# Design review: a minibinder for RNA 2',3'-cyclic phosphodiesterase

The target is RNA 2',3'-cyclic phosphodiesterase from Dubosiella newyorkensis.

Target sequence: MMRLFIALELPIAIQQTLANTQKQLQNKGVQGRLIPQNQLHCTLAFIGETNQAKQIQTILETTPTPKETLCLTTLGHFKNLIYQNLEVPVTFCEYVNTLKTKLAQQGIKTDPKPFKPHITLIRNANTTHITLPTPKLCFQNYTIVLYQSQFTKKGVEYHALWKASK

Starting binder sequence: SSDLVKEAFEEFDDLFDEFDFSLALPKAEGMSAEKVAKLAKASREWIREDIREFFSRNLPEGSGEMEEYLSQ

Folding the sequences together gives this model.
């Protein structure tokens, strides 16, 4: 059994932009647990504990990956989480729905929440006031990855089991 | 509880928050209140099953930590 999720791995320039946003939020007095730069991602489908990693990889390998342009837009928050909103075209949403449909056809359940593309920046934040301008920034050089999530004494670790070809 | 269990509860709390966030705007996406309620119920049960799988693999049977967390 492995705890799995499918996500966007962000280009290094986008990771650096988001890390700078985290620093700017801290400089404005936001406190919380920052997501490490190398763990910043956008979840497409959360699977959880499963023994079907091989079947998931086959679905990913046989489903054409999108080449759509994605854009960082605004910041948001909900309860203790601070997010970077990610704008995606309809065809990217269709890709995510195709993955979830193919997974369901193989008896692999995913989280039932609607797809709301975002990148978590800060957890356990203790503020609801965010006044940091974030210019729209578009990119294409992301990767689709199958991650294993492992809980360790030093925190959560993500291990890539599969990555889409460029 | 162990540091492992603490990290897991933080991630489960974050999952609940992300699900609640995803459902907080469903009317802007054209979903009815009835459909939102059905998805909220399905999302909570899905997370509860993920918690049960974690505990079955990582804690001794009868530790009580799962039941204590789920009772909140």
């Amino acid at each position: 059994m492995m705890r799995l999720f499918i996500a966007l791995e962000l280009p290094i320039a986008i990771q650096q932009t988001l890390a700078n946003t985290q620093k700017q939020l801290q400089n404005k007095g936001v406190q919380g647990r920052l997501i490490p730069q190398n763990q910043l991602h956008c979840t497409l489908a959360f699977i959880g504990e499963t023994n079907q990693a091989k079947q998931i990889q086959t679905i990913l390998e046989t489903t054409p990956t999108p080449k759509e342009t994605l854009c960082l837009t605004t910041l948001g928050h909900f309860k203790n989480l601070i997010y970077q909103n990610l704008e995606v075209p309809v065809t990217f949403c269709e890709y995510v729905n195709t993955l979830k449909t193919k997974l369901a056809q193989q008896g692999i359940k995913t989280d039932p929440k609607p797809f709301k593309p975002h990148i978590t920046l800060i957890r356990n934040a203790n503020t609801t006031h965010i006044t940091l301008p974030t210019p729209k920034l578009c990119f294409q050089n992301y990767t689709i990855v199958l991650y294993q999530s492992q809980f360790t004494k030093k925190g959560v670790e993500y291990h890539a089991l599969w990555k889409a070809s460029k | 509880s162990s540091d492992l269990v603490k990290e897991a509860f933080e991630e489960f709390d974050d999952l609940f928050d992300e699900f609640d966030f995803s459902l907080a705007l469903p009317k802007a996406e054209g979903m009815s209140a009835e459909k939102v309620a059905k998805l909220a119920k399905a999302s909570r049960e899905w997370i509860r099953e993920d918690i049960r799988e974690f505990f079955s693999r990582n804690l001794p049977e009868g530790s009580g930590e799962m039941e204590e967390y789920l009772s909140q």

All structures and binding outcomes here are computed predictions, and none has been measured experimentally.

## 1. p.Glu7Ser + p.Trp46Gln

The starting binder is the first template. Its Glu7, in helix 1, touches target Gly155. Its Trp46, in helix 2, lies against the target's Phe46–Gly48 strand and Thr110–Pro112 loop, hydrogen bonding to the Thr110 backbone.

Flag on this pair: predicted affinity loss. The design has no reliable modelled pose, and the template stays. Glutamine can donate a hydrogen bond but probably cannot replace the broad indole surface, although either swap could be responsible.

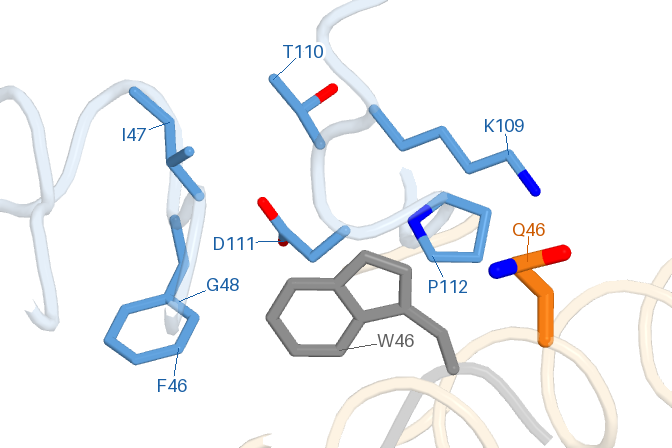
p.Trp46Gln overlaid on the template pose near target Phe46 and Thr110, with the old side chain gray, the new one orange and target residues blue. In every panel, a dashed line is a polar contact in that particular model; a bond that most other predictions lack is treated as absent in the text.

## 2. p.Trp46Ala

This swap alone reduces binder Trp46, which spans the target's strand and loop, to a methyl side chain.

As a result, predicted affinity decreases. The binder's placement is uncertain, but alanine can offer neither the ring's packing nor its hydrogen bond, which likely explains the cost. The template keeps tryptophan.

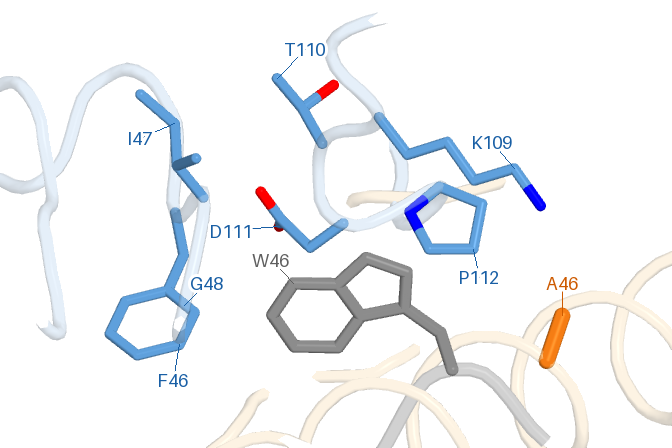
p.Trp46Ala overlaid on the template pose near target Phe46, Thr110 and Pro112.

## 3. p.Asp20Tyr + p.Trp46Asn

Binder Asp20, in helix 1, rests on target Phe78 and forms a salt bridge with Lys79. It changes together with Trp46, the binder's link to the Thr110 backbone.

Annotation for these swaps: predicted to be affinity-reducing. No dependable pose emerges, and neither is kept. Tyrosine lacks the charge to pair with lysine and asparagine is much smaller than tryptophan, so both may contribute.

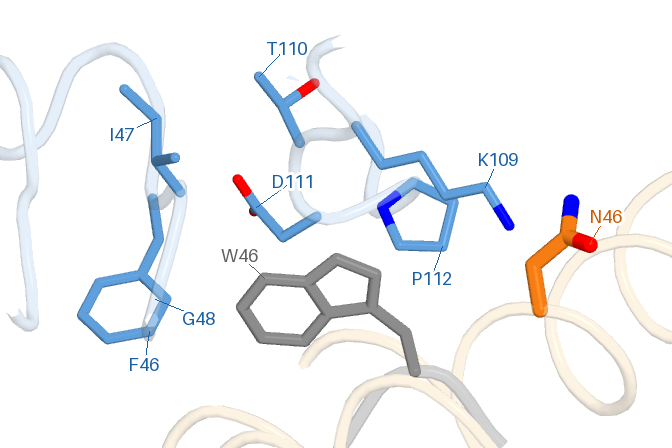
p.Trp46Asn overlaid on the template pose near target Ile47, Thr110 and Pro112.

## 4. p.Glu18Gln + p.Arg57Met

Binder Glu18, in helix 1, hydrogen bonds to target Thr120. Binder Arg57, in helix 2, touches target Met1, bonds to its backbone and pairs with target Glu49.

Introducing both swaps is expected to lower binding, so the template stands. The new contacts cannot be assigned. Each swap removes a charge from a polar contact, a plausible cost that cannot be divided between them.

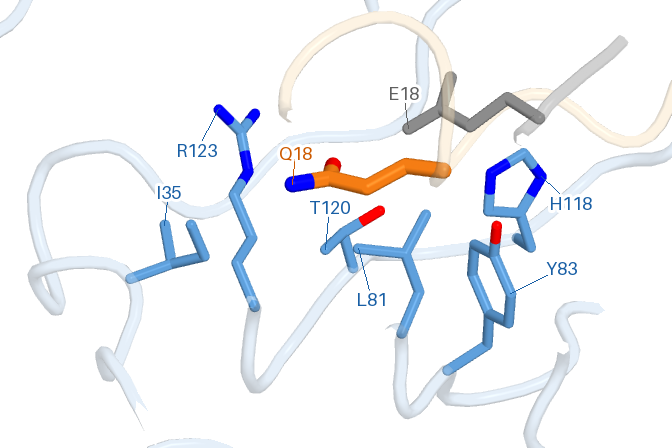
p.Glu18Gln overlaid on the template pose near target His118, Thr120 and Arg123.

## 5. p.Asp14Thr

Binder Asp14, midway along helix 1, sits against target Arg123 and forms a salt bridge with it.

The predicted affinity conferred by p.Asp14Thr trails that of the template. The modelled complex is uncertain, but a neutral threonine cannot balance arginine's charge, which suggests that the salt bridge matters. Aspartate stays.

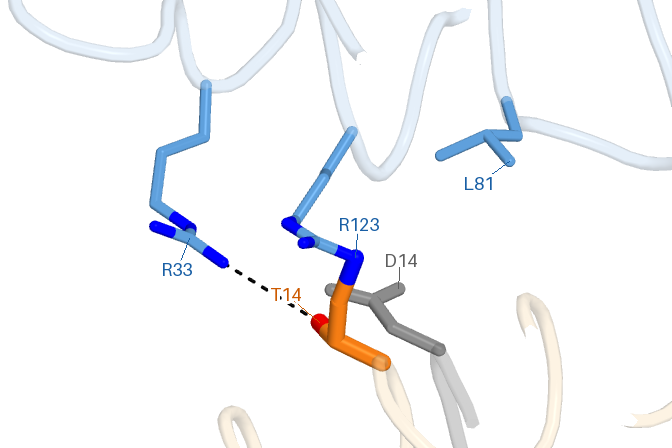
p.Asp14Thr beside target Arg33, Leu81 and Arg123.

## 6. p.Glu11Gln + p.Phe54Asp

Binder Glu11 and Phe54, one on each helix, both lean on target Phe151.

Flag on this pair: a loss of computed affinity. The design cannot be placed with confidence and is set aside. Glutamine preserves glutamate's shape, whereas aspartate removes a ring and may bring negative charge near target Glu49. The latter seems more disruptive, but neither swap is tested alone.

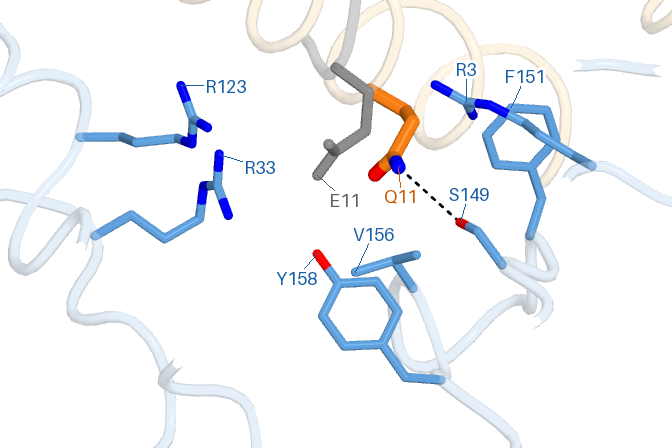
p.Glu11Gln beside target Phe151, Val156 and Tyr158.

## 7. p.Trp46Val

A small, branched hydrophobic residue replaces binder Trp46, which reaches from target Phe46 across to Pro112.

As a result of p.Trp46Val, modelled affinity decreases, and the template is unchanged. There is no trustworthy pose to inspect. Hydrophobicity alone appears insufficient here, since valine lacks both the reach and the hydrogen bond donor of indole.

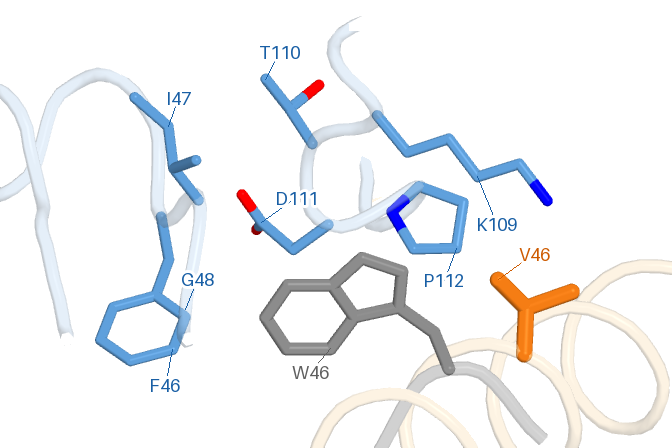
p.Trp46Val overlaid on the template pose near target Phe46, Thr110 and Pro112.

## 8. p.Phe19Glu + p.Leu23Thr

Two binder residues a turn apart on helix 1 cover one target loop: Phe19 meets Asp111 and Lys113, and Leu23 meets Pro114.

Annotation for the pair: affinity-reducing in the prediction, so both are dropped. The binding geometry is unresolved. Smaller, more polar side chains probably cover the loop less well, and glutamate could also repel target Asp111.

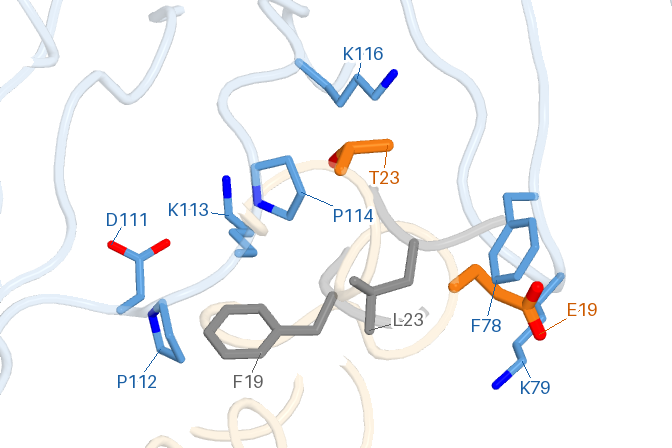
p.Phe19Glu + p.Leu23Thr overlaid on the template pose near target Asp111, Lys113 and Pro114.

## 9. p.Asp20Met + p.Phe54Ile

Binder Asp20 contacts target Phe78 and Lys79, while binder Phe54 rests against target Phe151.

Introducing these swaps is predicted to weaken binding, and the template holds. No convincing arrangement is found for the complex. Methionine gives up the salt bridge to Lys79 and isoleucine gives up a flat aromatic face, and either could account for the decline.

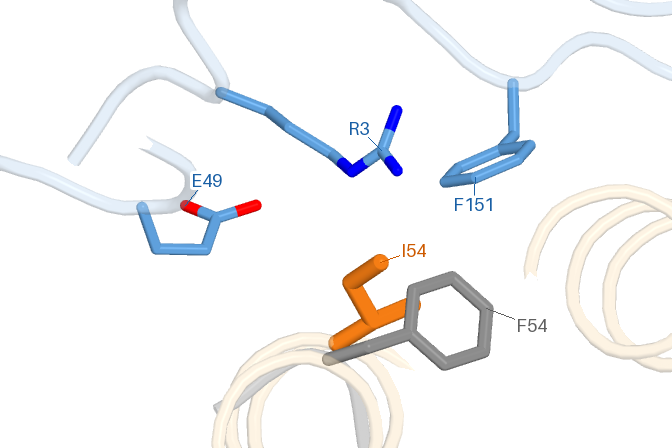
p.Phe54Ile beside target Arg3, Glu49 and Phe151.

## 10. p.Asp3Glu + p.Phe54Tyr

Binder Asp3, at the start of helix 1, touches target Lys153, and binder Phe54 touches target Phe151.

The predicted affinity conferred by this pair far exceeds that of the template, and this design becomes the new template. Glu3 only grazes Lys153, while Tyr54 keeps Phe151 and also reaches target Glu49. Binder Asn58 gains a hydrogen bond to that glutamate, binder Asp50 no longer crowds it with like charge, and Trp46 loses contact with target Gly48.

Tyrosine plausibly suits this border between aromatic and charged surface, keeping the ring while adding a polar tip. The credit still belongs to the two swaps together.

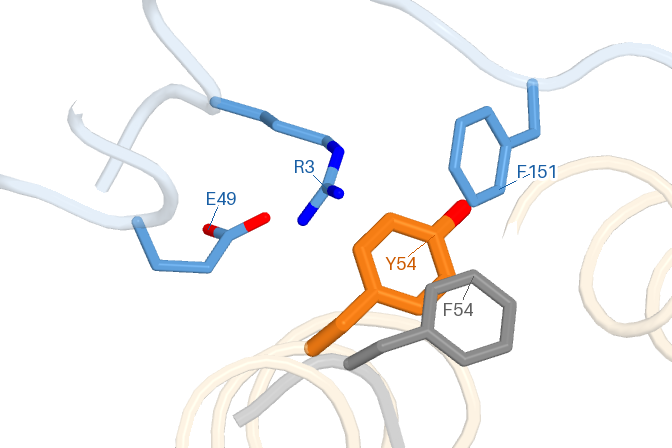
p.Phe54Tyr beside target Arg3, Glu49 and Phe151.

## 11. p.Glu49Lys

This swap reverses the charge of the binder's own Glu49, a helix 2 residue with no persistent target contact.

Flag on p.Glu49Lys: predicted affinity is about unchanged. Lys49 likewise finds no regular partner, although elsewhere binder Glu10 now touches target Arg33. The position probably tolerates either charge because it lies outside the contact surface. The swap is not carried forward.

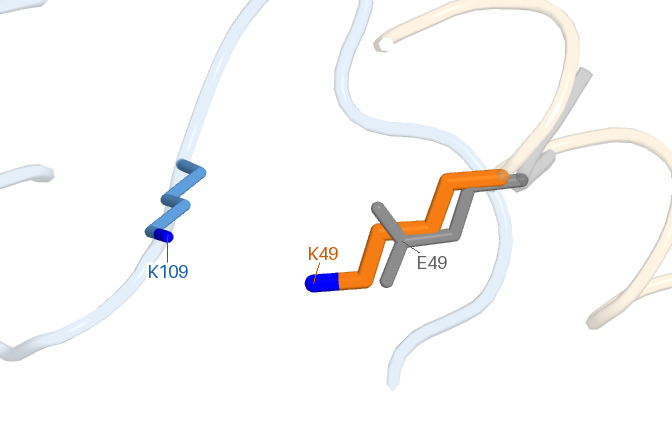
Binder p.Glu49Lys shown with target Lys109.

## 12. p.Ala8Ser + p.Asp14Glu

Binder Ala8, in helix 1, sits against target Phe151. In this template, binder Asp14 forms salt bridges with both target Arg33 and Arg123.

As a result of the two swaps, computed affinity falls sharply, and neither is kept. Ser8 and Glu14 retain those partners, so the local contacts do not explain the drop. Elsewhere, the hydrogen bonds from binder Trp46 to target Thr110 and from binder Asn58 to target Glu49 disappear. Binder Asp50 again approaches that glutamate, though Arg57 gains a salt bridge to it. A longer acid, or a hydroxyl against Phe151, may shift the whole binder.

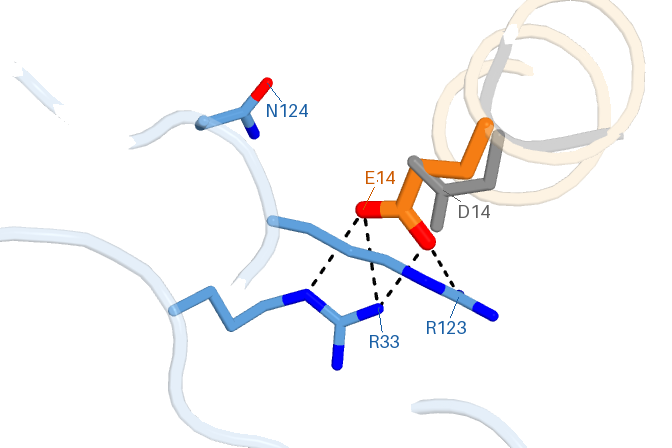
p.Asp14Glu beside target Arg33, Arg123 and Asn124.

## 13. p.Leu25Gln

Binder Leu25 lies late in helix 1, at the rim of the interface, just brushing target Lys116.

Annotation for p.Leu25Gln: predicted to be affinity-enhancing, and adopted into the template. Gln25 lightly touches target Tyr83 and Lys116, while binder Asp17 loses its salt bridge to target Lys79. These contacts hardly explain the gain, though an amide may suit this polar rim better than a hydrocarbon.

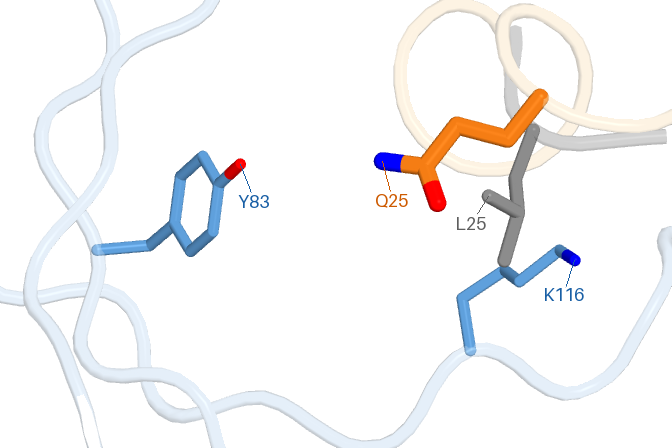
p.Leu25Gln beside target Tyr83 and Lys116.

## 14. p.Gln25Ile

Isoleucine replaces binder Gln25, which makes glancing contact with target Tyr83 and Lys116.

Introducing p.Gln25Ile is expected to lower binding greatly, so glutamine stays. Ile25 skims only Lys116. Binder Glu29 loses its salt bridge to that lysine, and binder Phe19 loses contact with target Phe46. Both leucine and isoleucine trail glutamine, consistent with a preference for polarity, and branching near the backbone may also disturb the helix.

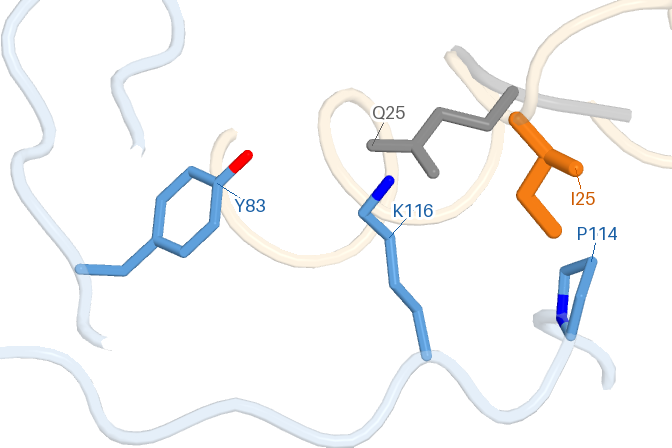
p.Gln25Ile beside target Tyr83, Pro114 and Lys116.

## 15. p.Pro26Ala

Binder Pro26 sits within helix 1 and has no lasting contact with the target.

The modelled affinity conferred by p.Pro26Ala exceeds that of the template, and the swap is carried forward. Ala26 settles against target Pro114, as does binder Ser22 one turn earlier. Alanine restores the backbone hydrogen bond donor that proline lacks, probably letting a more regular helix fit against the target loop.

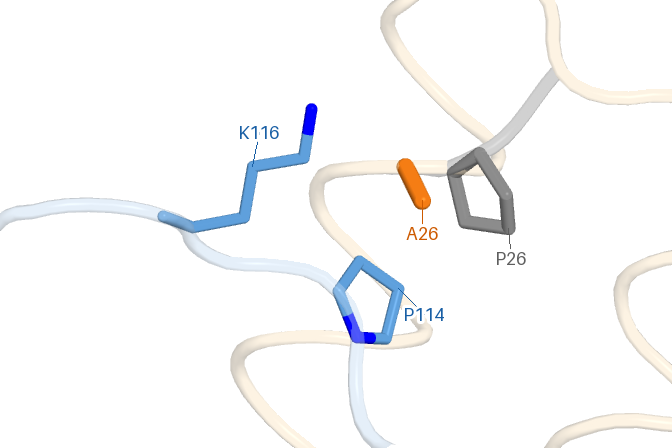
p.Pro26Ala beside target Pro114 and Lys116.

## 16. p.Phe21Ile + p.Trp46Arg

Binder Phe21, in helix 1, nestles among target Phe78, Tyr83 and His118. Binder Trp46 covers target Phe46, Ile47 and Thr110–Pro112.

Flag on this pair: expected affinity loss, leaving the template in place. Ile21 keeps those neighbors and adds target Leu81. Arg46 bonds to the Ile47 backbone and touches target Lys109 and Pro112, but lacks the Thr110 bond and Phe46 contact. Binder Leu23 and Leu39 both leave target Pro114. The new contacts apparently cannot make up for the lost rings, though each swap's share is unknown.

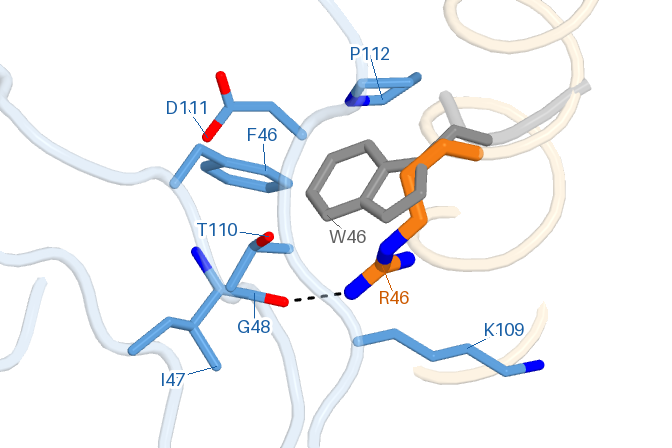
p.Trp46Arg beside target Ile47, Lys109, Thr110 and Pro112.

## 17. p.Tyr54Arg

In the current template, binder Tyr54 lies against target Arg3 and Phe151.

As a result of p.Tyr54Arg, predicted affinity decreases, and tyrosine stays. Arg54 retains both contacts and pairs with target Glu49, but places positive charge beside Arg3. Binder Leu4 also moves from target Thr152 and Lys153 to Phe151. Repulsion and the missing aromatic ring likely outweigh the new salt bridge.

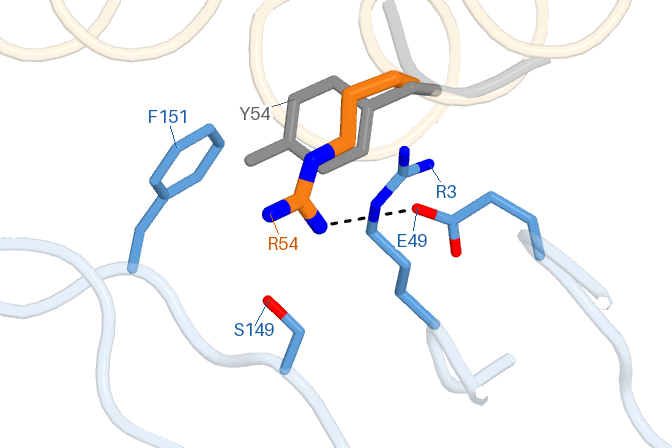
p.Tyr54Arg beside target Arg3, Glu49 and Phe151.

## What the target wants from a binder

Design 15 is the best overall, with predicted binding far stronger than the start. It carries p.Asp3Glu + p.Leu25Gln + p.Pro26Ala + p.Phe54Tyr.

Final binder sequence: SSELVKEAFEEFDDLFDEFDFSLAQAKAEGMSAEKVAKLAKASREWIREDIREYFSRNLPEGSGEMEEYLSQ

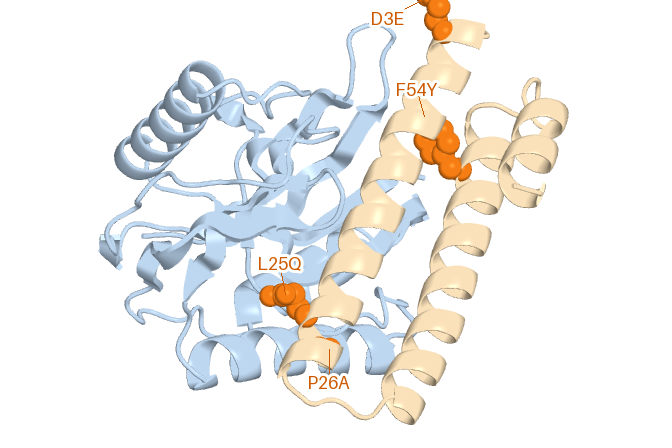
The final complex, with the target pale blue, the binder pale orange and side chains that differ from the start as orange spheres.

On binder helix 2, the predictions favor tryptophan at 46, spanning the target's strand and loop and bonding to the Thr110 backbone. Every design that replaces it fares worse. They also favor tyrosine at 54, where target Phe151 adjoins charged Arg3 and Glu49.

On helix 1, they favor aspartate at 14 facing the target arginines, polar glutamine at 25 near target Lys116, and helix-forming alanine at 26 against target Pro114. Binder Ala8, the acids Glu18 and Asp20, and hydrophobic Phe19, Phe21 and Leu23 also look worth keeping, although that evidence comes only from paired swaps.

The predictions disfavor small side chains at binder position 46, arginine at 54, branched hydrocarbons at 25 and proline at 26. Even conservative swaps deserve care, since serine at 8 with glutamate at 14 preserves the local contacts yet loses distant hydrogen bonds and much predicted affinity.